Researcher: How does a small helical binder grip a surface where exposed aromatic rings, which favor burial, lie among acidic groups that need water or polar partners? The target is a response regulator from Bradyrhizobium sp.

Target: MRSIFAVGTSAQTDRDAHMPQMLEHLRILVVEDEYFLANDLARALTSEGADVIGPAATACEAFQLIDRGLDAVVLDIKLTDGQAFAIADELVRMHVPFAFATGYGPDTIPRRFRDVVRIDKPFDAGAVGSVIARLAAPRKPR

Starting minibinder: SELEKKVLEEIKKNFTEEEYKKFLKAVEKRREYLYKLNGLPYFTKEELEKIKEQSKGFKDYLKR

The predicted pose of the binder on its target:
Amino acid sequence: MRSIFAVGTSAQTDRDAHMPQMLEHLRILVVEDEYFLANDLARALTSEGADVIGPAATACEAFQLIDRGLDAVVLDIKLTDGQAFAIADELVRMHVPFAFATGYGPDTIPRRFRDVVRIDKPFDAGAVGSVIARLAAPRKPR
Amino acid sequence: SELEKKVLEEIKKNFTEEEYKKFLKAVEKRREYLYKLNGLPYFTKEELEKIKEQSKGFKDYLKR
């Protein structure tokens, strides 16, 4: 029955404002060169409230976006240009949190990134959102 | 498959020839990904519906 929401009033907008989304106000860069995966991820993150930067399909594009005040990055380790780990090194240098997006099958990730969280493909939108929220959260006592 | 051809023909109507060539490259990359993931050499109906839906944003993606 609810085919026309905008005809109502700002009340629907107020209801959305009372339930903060998991990623609300977070600026998330997606680095992924497969359009449909990148689009799925961007749509999933946006549905959780994120401001998605990119998606960037190459290291060149990613480097042009990396200093845009990012809260987190989702970074595909299998970029066609082979530069995923160069991007990761720069993110570490800039203290920007990130997760690797990993494919099926064996992937070799350098030991210097052993503690970087990994998100397996295919993406589960809820699982990705949870990982990103934890990455972007203020540091918790340990 | 016949369903795939029908879906792609509908999508083609929304693109210039150059845009459609780029879109087909993205579709083939998707096919390779899904084949590696689940071993199927064809798009399921669900995947074709998703491809059609996501084609609507592809022009904006080209301009980014």

Modeller: Every structure and outcome here is a prediction, with no binding measurement behind it. The binder lays its second and third helices across the target's Y35, F36 and L37, which are flanked by the acidic D33, E34 and D40. Each trial is compared with the incumbent, the best design so far.

Researcher: What does R30M+L37E do in the binder's second helix?

Modeller: It is predicted to diminish binding sharply. Binder R30 lay against target F36 and paired with E34, while binder L37 rested on target P122. Methionine cannot form that salt bridge, and glutamate brings charge to a nonpolar contact. Either could matter, but the variant has no reliable placement to inspect.

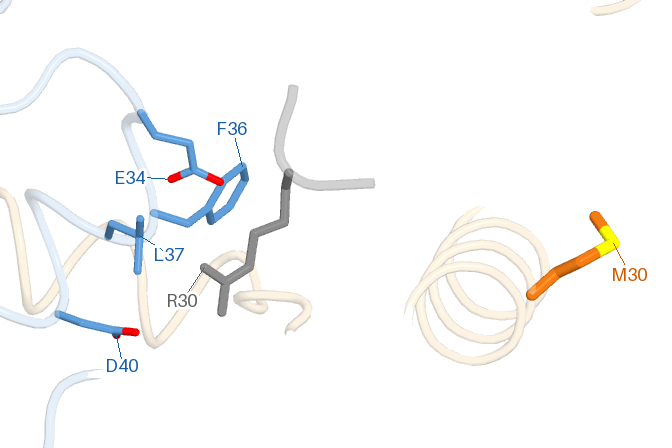
R30M overlaid on the incumbent's pose near target E34, F36, L37 and D40, with the old side chain gray, the new one orange and target residues blue. Each close-up shows one of several predicted models, with close polar atoms joined by dashes; only those that persist from model to model count as bonds in the text.

Researcher: And F23W, earlier in that helix?

Modeller: Predicted binding is essentially unchanged, so the incumbent stays. Tryptophan meets target F36 as phenylalanine did, but the binder shifts, losing contacts made by its V27, K29 and R64. The larger ring seems tolerated without adding anything overall.

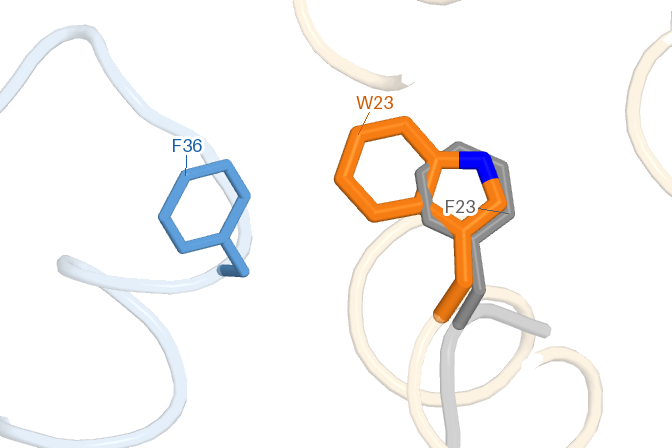
F23W beside target F36, with the old binder superposed on the new pose.

Researcher: What about Y33R?

Modeller: Predicted binding is reduced. The tyrosine leaned on target L37. Arginine instead forms salt bridges with target E32 and D76, but comes close to the positive K121. That repulsion and the lost ring packing may outweigh the new pairings.

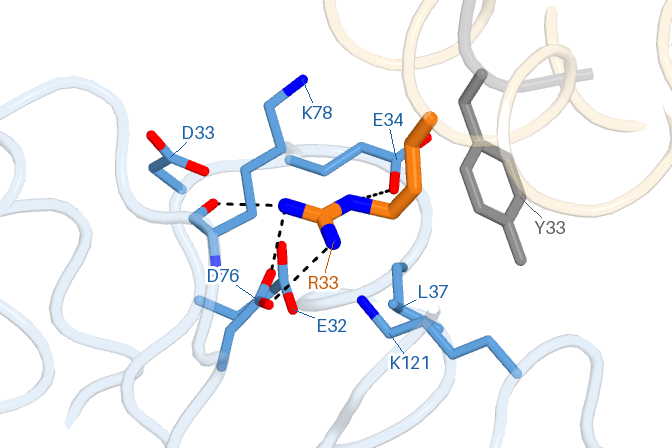
Y33R among target E32, L37, D76 and K121.

Researcher: How does F23L fare?

Modeller: Predicted binding is greatly reduced, and no dependable pose emerges. Since both phenylalanine and tryptophan reach target F36, I infer that this position needs a large aromatic side chain, and that hydrophobicity alone is insufficient.

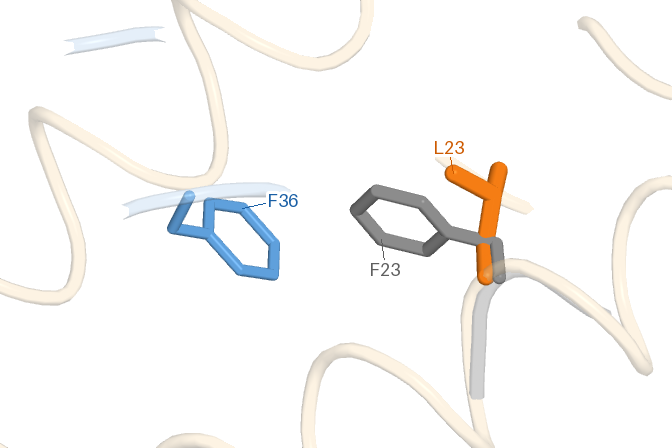
F23L overlaid on the incumbent's pose beside target F36.

Researcher: Suppose the second helix takes A26L+K29L.

Modeller: The pair is predicted to diminish binding. A26 only grazed target Y35 and F36; in a different pose, L26 presses against F36 and N39. K29 had a salt bridge to target D33, packing with E34 and a hydrogen bond to T80, whereas L29 just brushes N39. Crowding or lost polar contacts could be responsible.

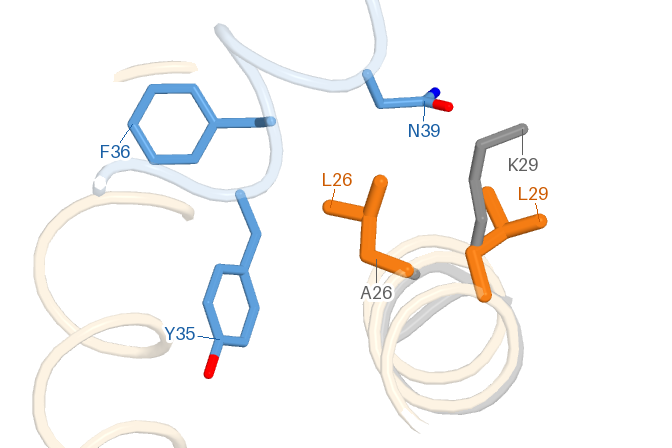
A26L+K29L near target Y35, F36 and N39, with the old binder superposed on the new pose.

Researcher: What of A26Y+E53Q, which spans both contacting helices?

Modeller: Predicted binding is much reduced, with no trustworthy pose. Tyrosine adds bulk beside the target's aromatic pair, and glutamine removes the charge that paired binder E53 with target R43. Their effects cannot be separated.

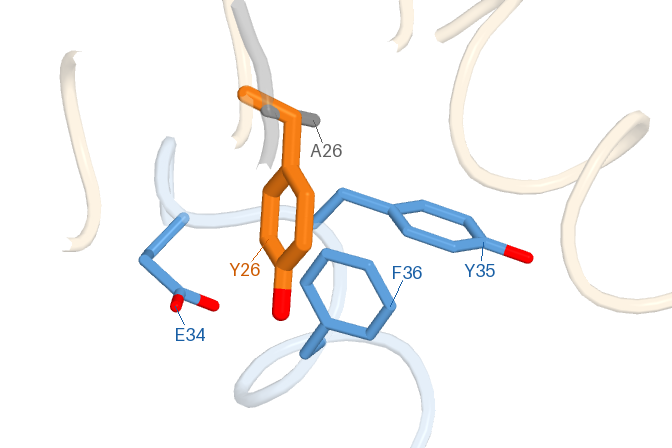
A26Y overlaid on the incumbent's pose near target E34, Y35 and F36.

Researcher: And F58V, in the third helix?

Modeller: It is predicted to diminish binding severely. F58 lay against target Y35, while valine contacts F36 instead. A short, branched side chain probably cannot replace the broad face that phenylalanine offers the tyrosine.

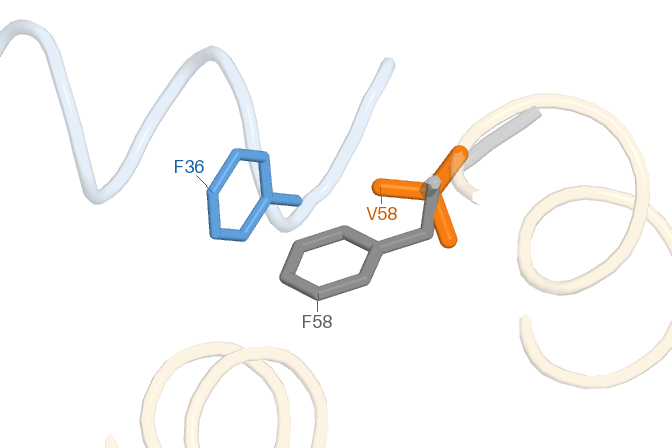
F58V beside target F36, with the old binder superposed on the new pose.

Researcher: What happens with K29E+R30N?

Modeller: Predicted binding is heavily reduced, and the binder finds no convincing placement. The salt bridges to target D33 and E34 both lose their positive partners, and E29 would face an acidic patch. Repulsion is plausible, though asparagine also offers less surface to target F36.

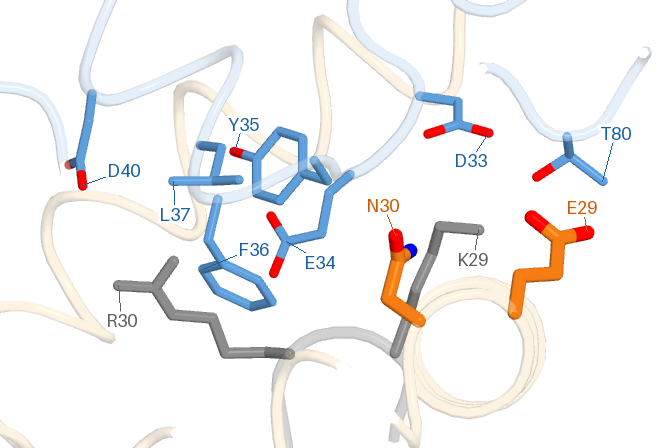
K29E+R30N overlaid on the incumbent's pose near target D33, E34, F36 and T80.

Researcher: How about A26F+Q54E?

Modeller: This combination is predicted to diminish binding greatly, leaving the pose uncertain. Binder Q54 touched target F36 and N39 and hydrogen-bonded to D40. Glutamate would set a negative charge beside that aspartate, while F26 adds bulk where alanine sat. Either may be costly.

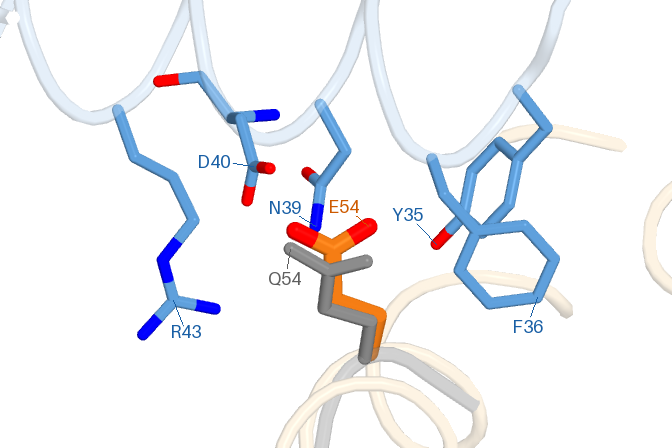
Q54E overlaid on the incumbent's pose near target Y35, F36, N39, D40 and R43.

Researcher: What does Y20W do in the second helix?

Modeller: Predicted binding is strongly reduced, and the pose changes. Neither ring makes a consistent contact with the target, so the contacts do not explain this result.

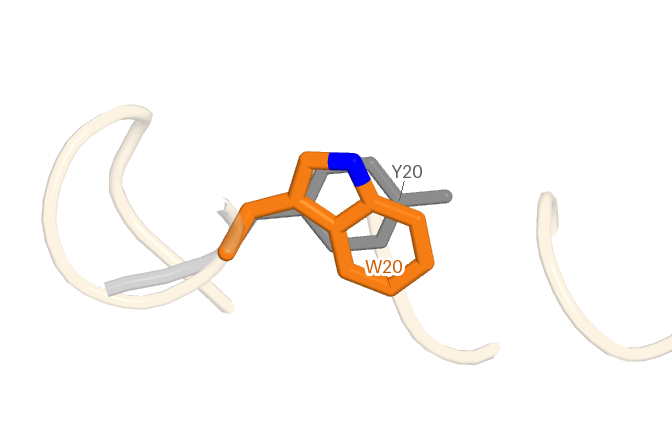
Y20W with the old binder superposed on the new pose and no target residue close enough to draw.

Researcher: And E53Y+F58L in the third helix?

Modeller: Predicted binding is again much reduced, without a reliable pose. The variant gives up both the acid that paired with target R43 and the ring that covered Y35. That fits the valine result at binder position 58, although E53Y may contribute.

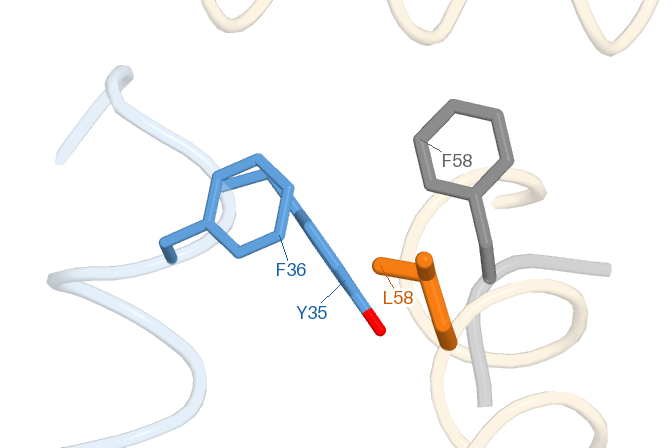
F58L overlaid on the incumbent's pose near target Y35 and F36.

Researcher: What about A26W alone?

Modeller: It is predicted to diminish binding markedly. Tryptophan reaches target E34, Y35 and F36, far more than alanine did, but binder K29 loses its hold on E34 and T80. The ring appears to displace useful contacts, consistent with every enlargement tried at position 26.

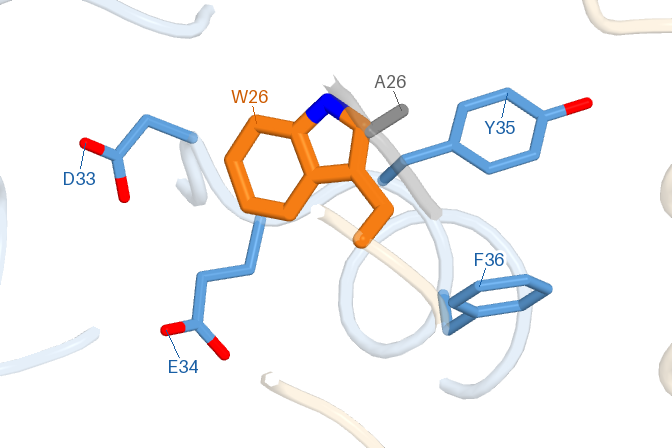
A26W among target D33, E34, Y35 and F36.

Researcher: How does K29R compare?

Modeller: Predicted binding is improved, and this becomes the incumbent. Arginine keeps the salt bridge to target D33 and the packing with E34, though the T80 hydrogen bond goes. Elsewhere, binder Y33 gains a hydrogen bond to the target's F123 backbone, and binder K36 meets P122. Unlike leucine or glutamate, arginine preserves the positive charge, and its longer reach may let the helix settle better.

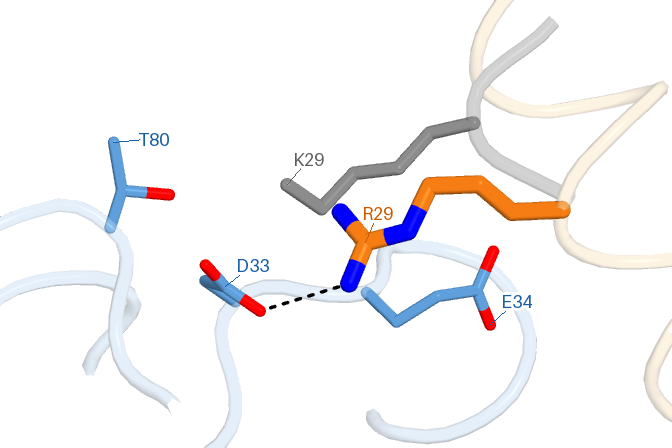
K29R near target D33, E34 and T80.

Researcher: With R29 in place, what does Q54Y do?

Modeller: It is predicted to boost binding and is carried forward. The backbone hydrogen bond with target Y35 persists, as does packing against F36 and N39. Tyrosine extends that packing to D40 and R43, and hydrogen-bonds to D40, where the incumbent's glutamine bonded to N39. An uncharged ring with a polar tip seems well suited to this border between aromatic and charged surface.

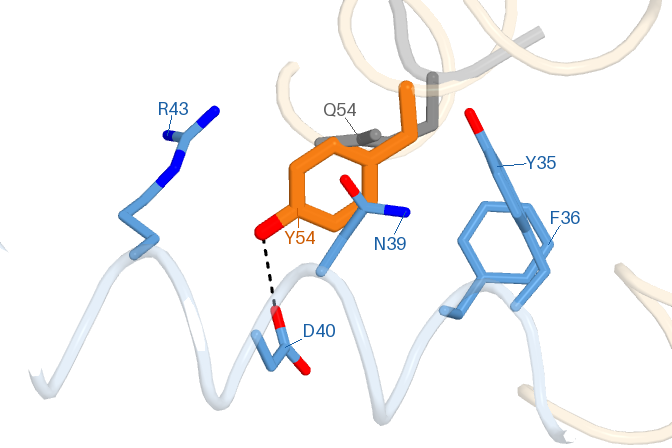
Q54Y among target Y35, F36, N39, D40 and R43.

Researcher: What about L37V+K50H, one mutation in each contacting helix?

Modeller: Predicted binding is sharply reduced. In the incumbent, binder L37 spans target P122, F123 and D124; valine reaches only P122. Histidine, shorter and mostly neutral, loses K50's salt bridge to target D40 and merely skims R43. Binder Y54 also stops packing against D40. Both mutations shed contacts, so neither can be singled out.

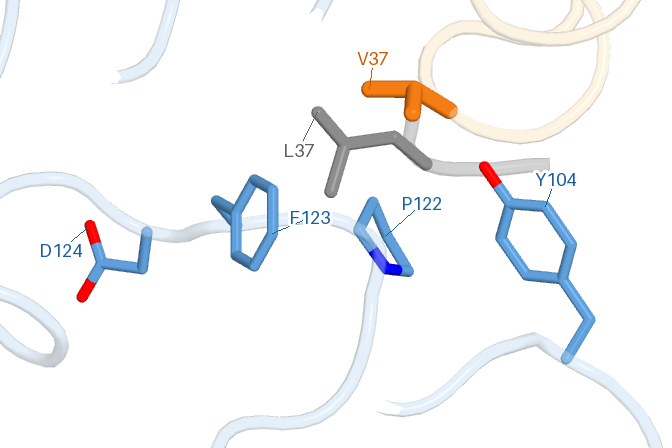
L37V near target Y104, P122, F123 and D124.

Researcher: And R30Y+G57N?

Modeller: The pair is predicted to boost binding, and both mutations join the incumbent. Binder R30, by now paired with target D40, gives way to a tyrosine that still covers F36 and both packs against and hydrogen-bonds to D40. Position 57 only grazes target Y35, before and after. Binder Y33 also gains contact with target Y104, and K50 with R43. Position 30 evidently can do without a charge, but credit remains shared: asparagine might steady the third helix better than flexible glycine.

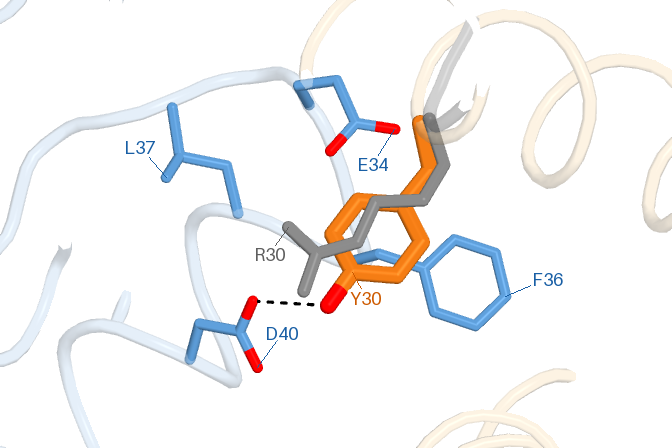
R30Y among target E34, F36, L37 and D40.

Researcher: What does Y33F+Y61R do?

Modeller: Predicted binding is reduced. Without the hydroxyl, F33 lacks the hydrogen bond to the target's F123 backbone; it keeps L37 and K121 but leaves Y104 and P122. In the third helix, R61 retains tyrosine's contacts with target Y35 and the D33 backbone but loses A57. Binder R29 gains contacts with D33, and Y30 with E34, yet Y30 lets go of D40, and A26 of F36. Either mutation could drive the decline.

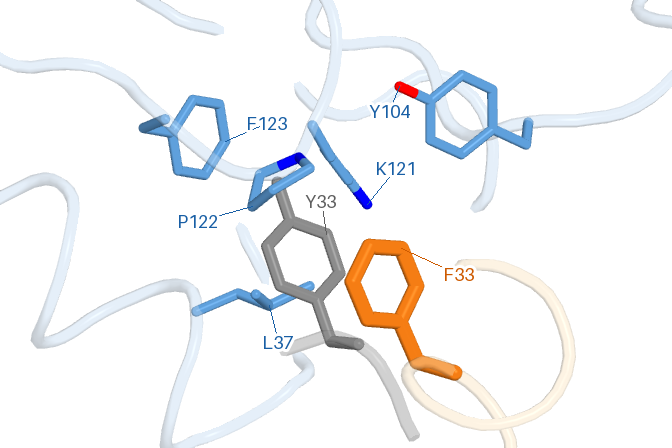
Y33F near target L37, Y104, K121, P122 and F123.

Researcher: Which design comes out best overall?

Modeller: The one carrying K29R+R30Y+Q54Y+G57N. Its predicted binding is greatly improved over the start, and its interface is modelled with confidence.

Final sequence: SELEKKVLEEIKKNFTEEEYKKFLKAVERYREYLYKLNGLPYFTKEELEKIKEYSKNFKDYLKR

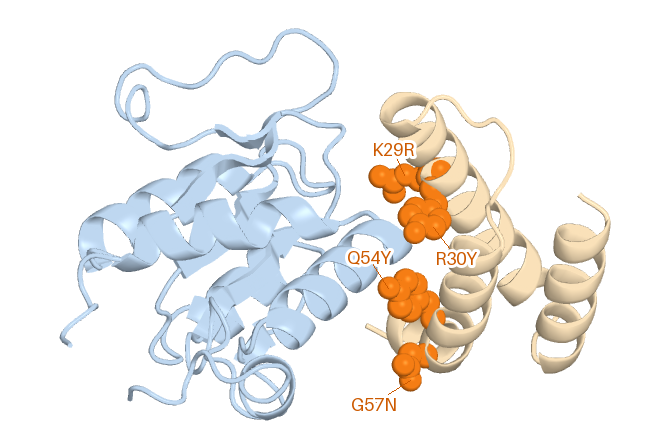
The final complex, with the target pale blue, the binder pale orange and side chains that differ from the start as orange spheres.

Researcher: So what does this target want from a binder?

Modeller: The predictions favor enclosing its exposed rings. Binder F23, A26, V27 and I51 surround target F36, while F58 and Y61 cover Y35. Positions 23 and 58 appear to need aromatic side chains, and 26 a small one. Tyrosines at 30 and 54 suit the edge of that patch, touching F36 while hydrogen-bonding to D40.

Around this core, the favored design matches charges: binder R29 with target D33, K50 with D40, E53 with R43, and R64 with E61. Binder Y33, K36 and L37 hold the target's loops around Y104 and P122, with tyrosine's hydroxyl and leucine's reach apparently useful.

The predictions argue against bulk at 26, aliphatic replacements at 23 or 58, arginine at 33 near target K121, and tryptophan at 20. Acids at 29, 37 or 54 also look unfavorable, though each appears only alongside another mutation.